# Side-chain swaps in a minibinder against a Tubulinosematidae ribosomal protein

The starting design is a 72-residue minibinder that rests its first and third helices, along with its N-terminal loop, against a ribosomal protein eL8/eL30/eS12/Gadd45 domain-containing protein from Tubulinosematidae. All structures and outcomes here are computed predictions, and none is a laboratory measurement.

Target sequence: MSEEQSSLNLALSQVFSVAKGHNQLVVGFRQVASILQREKPKFVCIAKDMESQANSILLALCKKSEIPVIYIETRKELASLAGKGGKIGVIALKDFVFATTGRSFISNLLKDMTLSNQ

Starting design: NNNVSDKEWKKVLKNIFDAVLDALLEQGKISKKQKKKKKKVVKKLLKEMKFSDEEDEQIKEFPYMLKEILKN

Computed backbone of the complex, before any changes:
Amino acid sequence: MSEEQSSLNLALSQVFSVAKGHNQLVVGFRQVASILQREKPKFVCIAKDMESQANSILLALCKKSEIPVIYIETRKELASLAGKGGKIGVIALKDFVFATTGRSFISNLLKDMTLSNQ
Amino acid sequence: NNNVSDKEWKKVLKNIFDAVLDALLEQGKISKKQKKKKKKVVKKLLKEMKFSDEEDEQIKEFPYMLKEILKN
Repeated sequence: MSEEQSSLNLALSQVFSVAKGHNQLVVGFRQVASILQREKPKFVCIAKDMESQANSILLALCKKSEIPVIYIETRKELASLAGKGGKIGVIALKDFVFATTGRSFISNLLKDMTLSNQ
Repeated sequence: NNNVSDKEWKKVLKNIFDAVLDALLEQGKISKKQKKKKKKVVKKLLKEMKFSDEEDEQIKEFPYMLKEILKN
């Protein structure tokens, strides 16, 4: 496991845990697609092994609203980051709630992604 | 977990497919007449479909609807 991937996973796990405790974590395909119609979450995590058309629709919704996307390799891994069993294809973070090391890491990552996408 | 009612979900799906049809019209891939016809197909599908609470089944709903809409 690379140091970059370990750092991302640690940051996501921390940020998801805080957000979950404050009702700021949105889990599941239907739920995330719904909030993208009316809210601007801080970012969306999409599992790469989710069905391709579902993945494409979520990406299009995120691009339309200018929402950053972070990819995780598998639905199992994404579920684990949220402290859940089973498989989760998509998670949205509505708000970070607190200033944490994980928040700082992800905020810098999202800034770098924006520059790279230009 | 945040539960989304079938009524709310149908509204979301309608909005998504309205956007898909608008994009196809703008690209010249369908006419205004075809768009109107395909919107009726979307409405029919949303009325008749059974919606699952399981994510693995939910992700199949988009391919199914897209196939039916493009069939006509």

On the binder's first helix, W9 lies against target F29, R30 and A33, with V12 and I16 extending the contact. On its third helix, I59, F62 and P63 cover a patch including target F29, E51 and I57, while binder E55 hydrogen-bonds to the target backbone. Binder D6, E8 and D56 form salt bridges with target R30, R38 and R75, respectively. Each trial alters the best design so far, called the parent sequence.

Trial 1. Predicted binding by the F51Y, I59V, L66I variant surpasses that of the parent sequence. On the third helix, the smaller V59 keeps target M50 and E51 and adds F29 and A54, while I66 settles against target Q53, which leucine only grazed. Binder loop residue 51 still just brushes target R30. Closer packing may explain the gain, though no swap is isolated, and all three are carried forward.

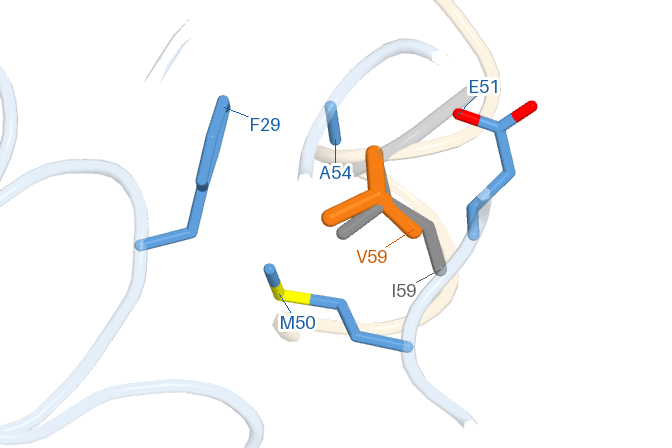
Binder swap I59V beside target F29, M50, E51 and A54, with the old side chain gray, the new one orange and target residues blue. Each close-up shows one of several predicted models, with close polar atoms joined by dashes; the text counts only contacts that most of the models share.

Trial 2. Under V12I, E55D and F62V, predicted binding is worse. Binder I12 meets target S34 and Q37 as valine did. The shorter D55 keeps the hydrogen bond to the backbone of target F29 but loses that to G89, and V62 touches target Q53 instead of I57. Lost reach on the third helix is a plausible cause, and the swaps are dropped.

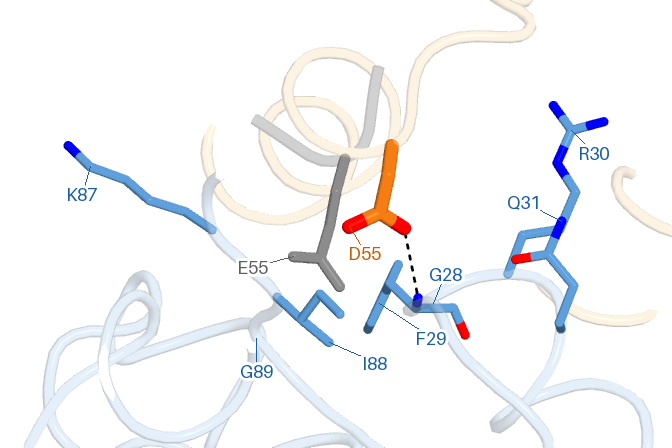
Binder swap E55D with target F29, I88, G89 and their neighbours.

Trial 3. With V12Q in place, modelled binding is far stronger than for the parent sequence. This first-helix residue still lies against target S34 and Q37, and its new amide hydrogen-bonds to S34. That polar match may contribute, although contacts elsewhere are mixed: binder I16 gains target Q37, while binder V4 loses some packing and E8 its salt bridge. The swap is kept.

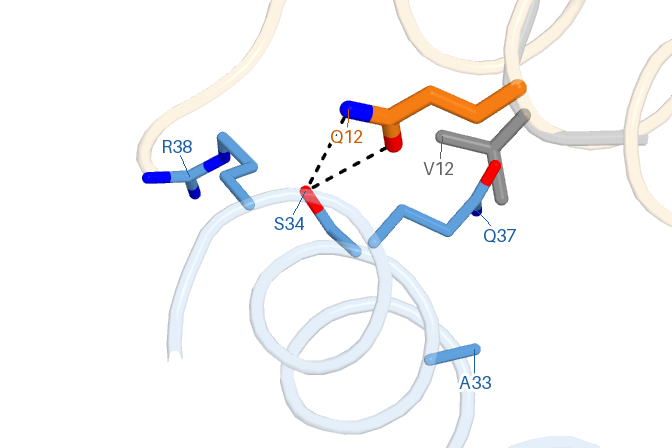
Binder swap V12Q facing target A33, S34, Q37 and R38.

Trial 4. Q12V with P63V leaves the binder's predicted hold tighter than that of the parent sequence. The restored V12 gives up the hydrogen bond to target S34 and makes a backbone one with Q37. On the third helix, V63 touches target E51 as proline did. Both swaps are kept. The result differs from the trial 1 design only by P63V, which therefore accounts for the gain over that design, perhaps because valine restores a helical backbone hydrogen bond.

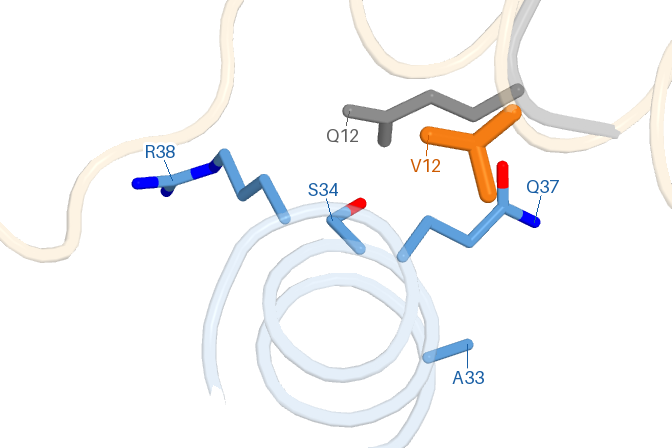
Binder swap Q12V facing target A33, S34, Q37 and R38.

Trial 5. Computed binding by the Q58L variant trails that of the parent sequence, which is retained. Binder Q58, on the third helix, both leans on target R30 and hydrogen-bonds to its backbone. Leucine preserves only the packing, and nearby binder E55 and V59 also lose contacts, suggesting that a polar tip helps seat this helix.

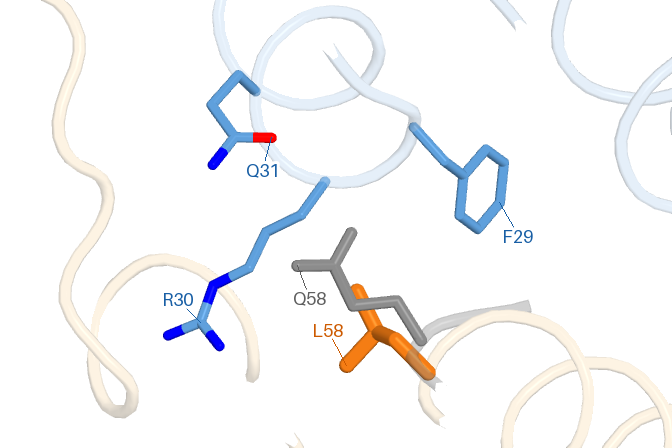
Binder swap Q58L beside target F29, R30 and Q31.

Trial 6. Under A23D and D56E, predicted binding is essentially unaffected, and neither is adopted. Binder position 23, on the first helix, has no lasting target contact either way. On the third helix, E56 only skims target R75, where aspartate made a salt bridge, so that exact pairing appears dispensable when the residue stays acidic.

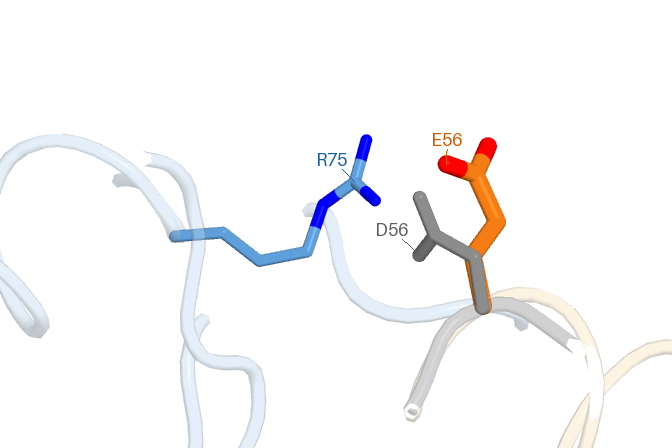
Binder swap D56E near target R75.

Trial 7. With D56F in place, binding is expected to be far weaker than for the parent sequence. The variant cannot be placed reliably on the target and is discarded. An aromatic ring replaces the acid that paired with target R75, so lost charge, added bulk or both may be responsible.

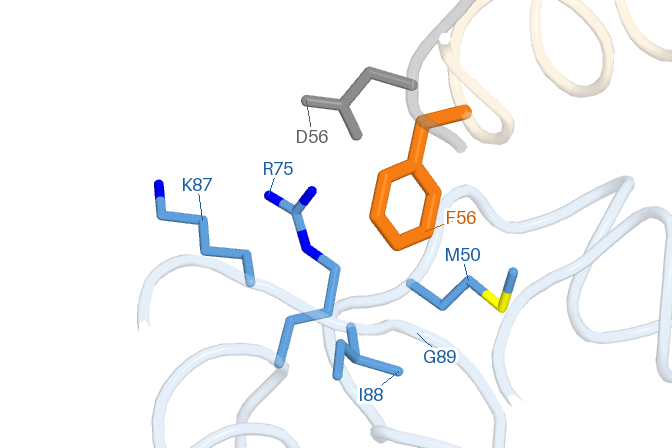
Binder swap D56F, laid onto the earlier design's pose, near target M50, R75 and I88.

Trial 8. V4I with E55I leaves the modelled hold far looser, and the parent sequence stands. There, binder loop residue V4 lies against target R30, Q31 and S34, and binder E55 hydrogen-bonds to the backbone of target F29 and G89. The variant's placement is uncertain. An isoleucine side chain cannot make those bonds, which makes E55I the likelier cause, though it is not isolated.

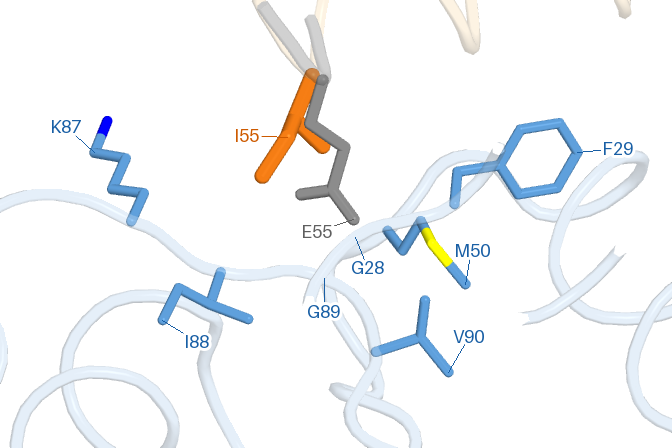
Binder swap E55I among target G28, F29, I88 and G89.

Trial 9. Predicted binding by the N15H, F62H variant falls far behind that of the parent sequence. Binder N15, on the first helix, had hydrogen-bonded to target Q37, and F62 had covered target F29, Q53, A54 and I57. No dependable arrangement emerges for the variant, which is dropped. Histidine may be too polar for that largely hydrophobic patch, but either swap could be responsible.

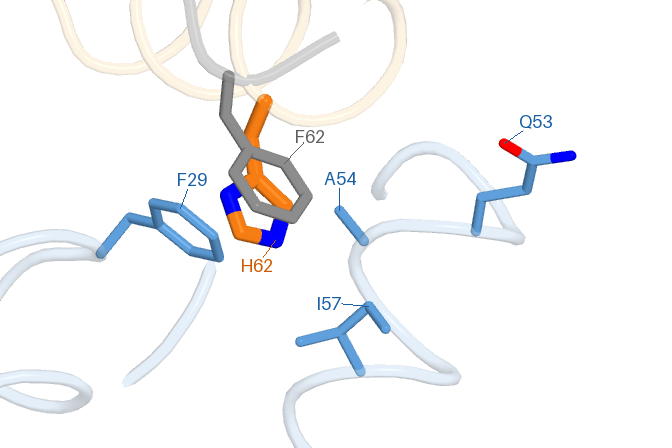
Binder swap F62H with target F29, Q53, A54 and I57.

Trial 10. Under D56E and Q58R, computed binding is worse, and the pair is set aside. Binder E56 keeps the salt bridge to target R75 this time, while R58 brings a positive charge beside target R30 and loses glutamine's hydrogen bond. Since D56E is tolerated in trial 6, the arginine is the more probable cause.

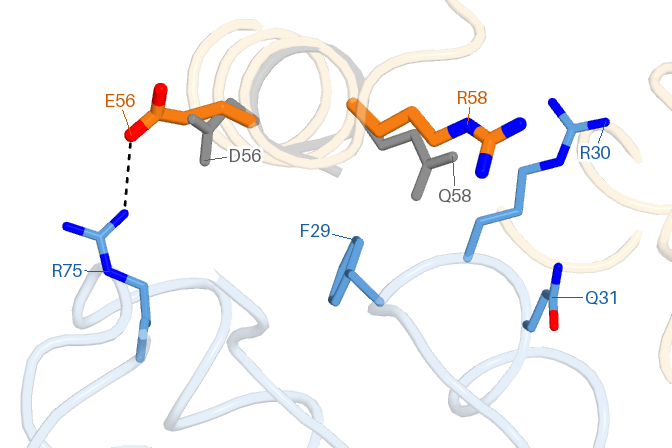
Binder swaps Q58R and D56E with target F29, R30, Q31 and R75.

Trial 11. With V20R, Y51L and D56M in place, predicted binding is far weaker than for the parent sequence, which stays. Binder V20, on the first helix, and Y51 had only glancing contact with target I57 and R30, respectively, whereas D56 paired with target R75. The variant has no trustworthy pose to inspect. Losing the acid echoes trial 7, although the other swaps may contribute.

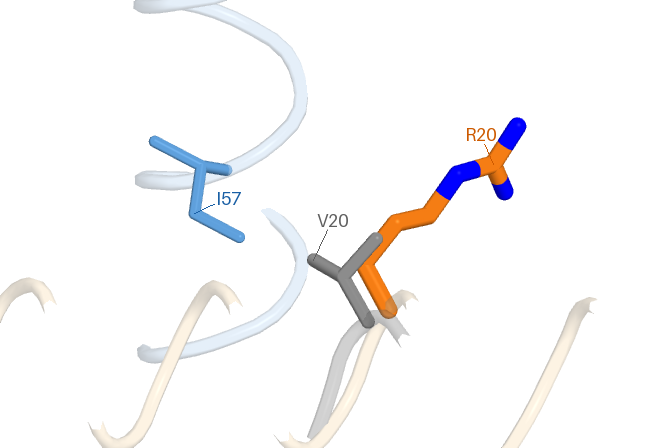
Binder swap V20R, laid onto the earlier design's pose, near target I57.

Trial 12. K39R leaves the predicted hold about as it was, and is not adopted. Neither lysine nor arginine makes a persistent target contact from this site on the binder's second helix, and the charge is conserved, so the interface presumably registers little difference.

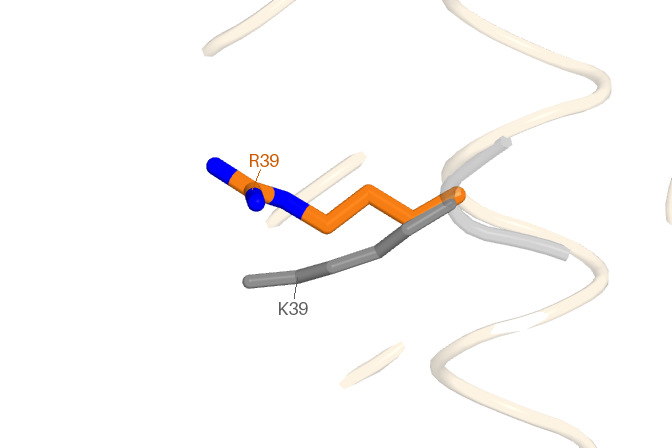
Binder swap K39R, with no target residue close enough to be drawn.

Trial 13. Modelled binding by the S5R, V59K variant trails far behind that of the parent sequence. Binder loop residue S5 had made a backbone hydrogen bond with target R30, and V59 had nestled against target F29, E51 and A54. The variant finds no convincing position and is discarded. Lysine may fit poorly in valine's compact site, or arginine may repel target R30.

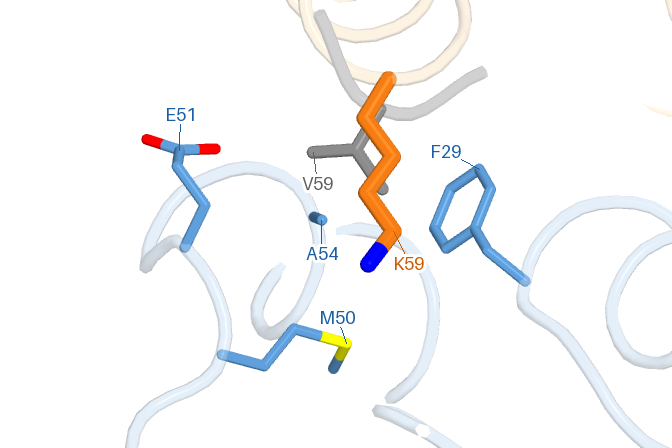
Binder swap V59K beside target F29, M50, E51 and A54.

Trial 14. Under V4I, Q58E and I66V, expected binding is worse, so none is kept. Binder I4 and V66 retain their predecessors' target partners, and E58 trades the hydrogen bond to the backbone of target R30 for a salt bridge with that residue. Binder S5, E8 and V12 lose polar contacts, hinting at a shift in seating, but the contacts single out no swap.

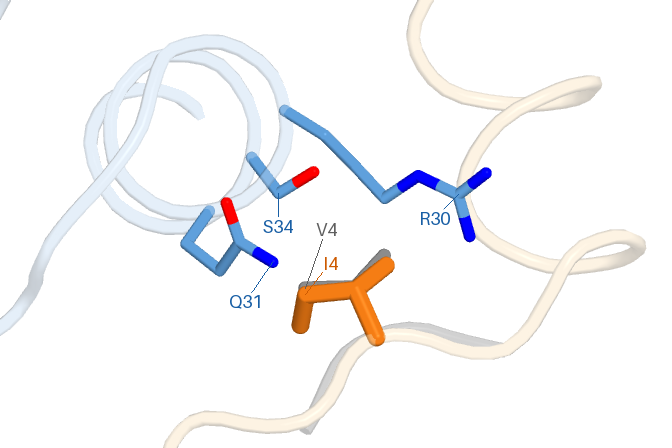
Binder swap V4I against target R30, Q31 and S34.

Trial 15. With W9Q, S52H and V63N in place, computed binding is far weaker than for the parent sequence, which is retained. Binder Q9 hydrogen-bonds to target R30 but loses tryptophan's packing against target F29 and A33. Binder loop residue 52 still grazes target R30, and N63 still meets target E51. Removing the broad indole surface is the most visible explanation, though trial 4 shows that position 63 can matter without changing partners.

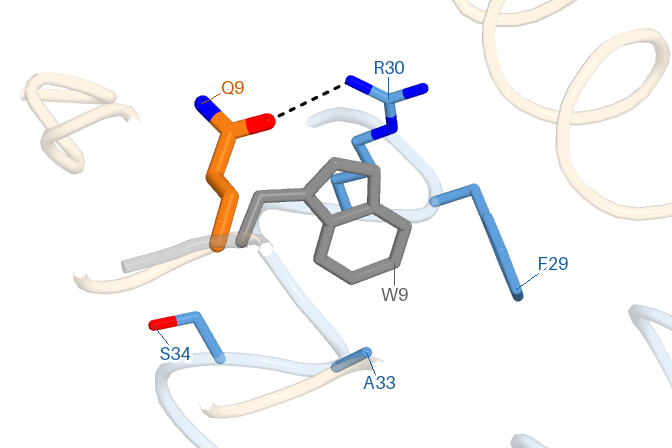
Binder swap W9Q with target F29, R30, A33 and S34.

Trial 16. S5D with Y51E leaves the modelled hold much as it was, and the parent sequence continues. Binder D5 keeps the backbone hydrogen bond with target R30, and the binder's new E51 forms a salt bridge with the same arginine. Contacts lost by binder N2 and V4 may offset this, or another acid near target R30 may simply add little.

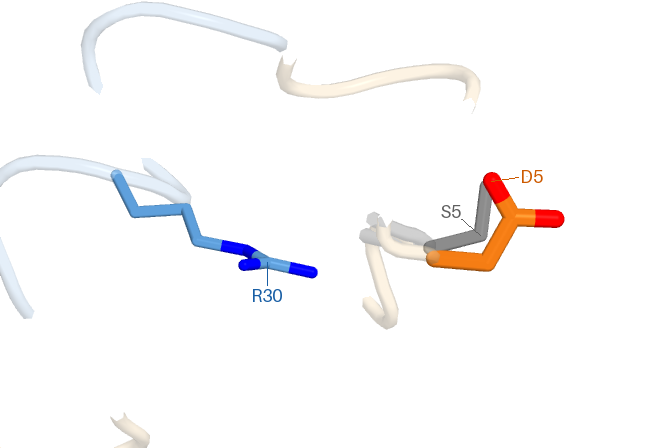
Binder swap S5D near target R30.

Trial 17. Predicted binding by the L21I, Q58E variant resembles that of the parent sequence, and neither swap is adopted. Binder position 21, on the first helix, has no regular target contact before or after. Binder E58 again forms a salt bridge with target R30, apparently a fair exchange for glutamine's hydrogen bond. This points to V4I, I66V or the combination as the liability in trial 14.

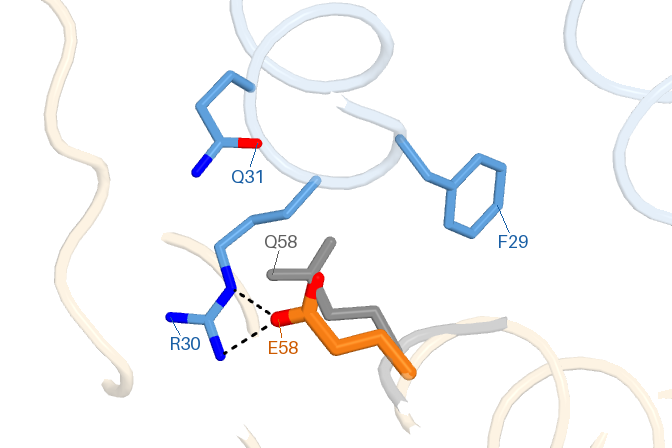
Binder swap Q58E beside target F29, R30 and Q31.

The best design overall comes from trial 4. It carries F51Y, I59V, P63V and L66I, and is predicted to bind far better than the starting design, with a confidently modelled interface.

Final design: NNNVSDKEWKKVLKNIFDAVLDALLEQGKISKKQKKKKKKVVKKLLKEMKYSDEEDEQVKEFVYMIKEILKN

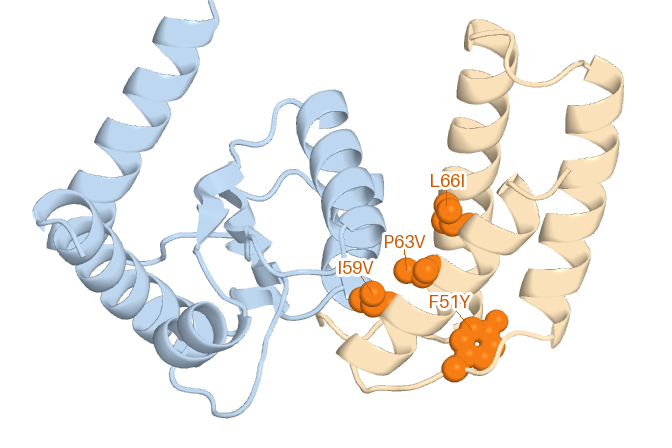
The whole final complex, with the target pale blue, the binder pale orange and side chains that differ from the start as orange spheres.

The predictions favor a binder that surrounds target F29 with hydrophobic side chains: aromatic W9 and F62 and a compact V59, supported further along the third helix by I66 and by valine rather than proline at 63. Around this core they favor a glutamate at binder position 55 to reach the target backbone, an acid at 56 facing target R75, and glutamine or glutamate at 58 beside target R30. Binder position 12 accepts valine, and glutamine is much better there alongside P63 but untested with V63. The predictions argue against phenylalanine at binder position 56 and leucine at 58. With less certainty, because the swaps come in groups, they also discourage shrinking the binder's aromatics at 9 and 62, shortening or removing its acid at 55, enlarging V4, and placing positive charge at 5, 58 or 59.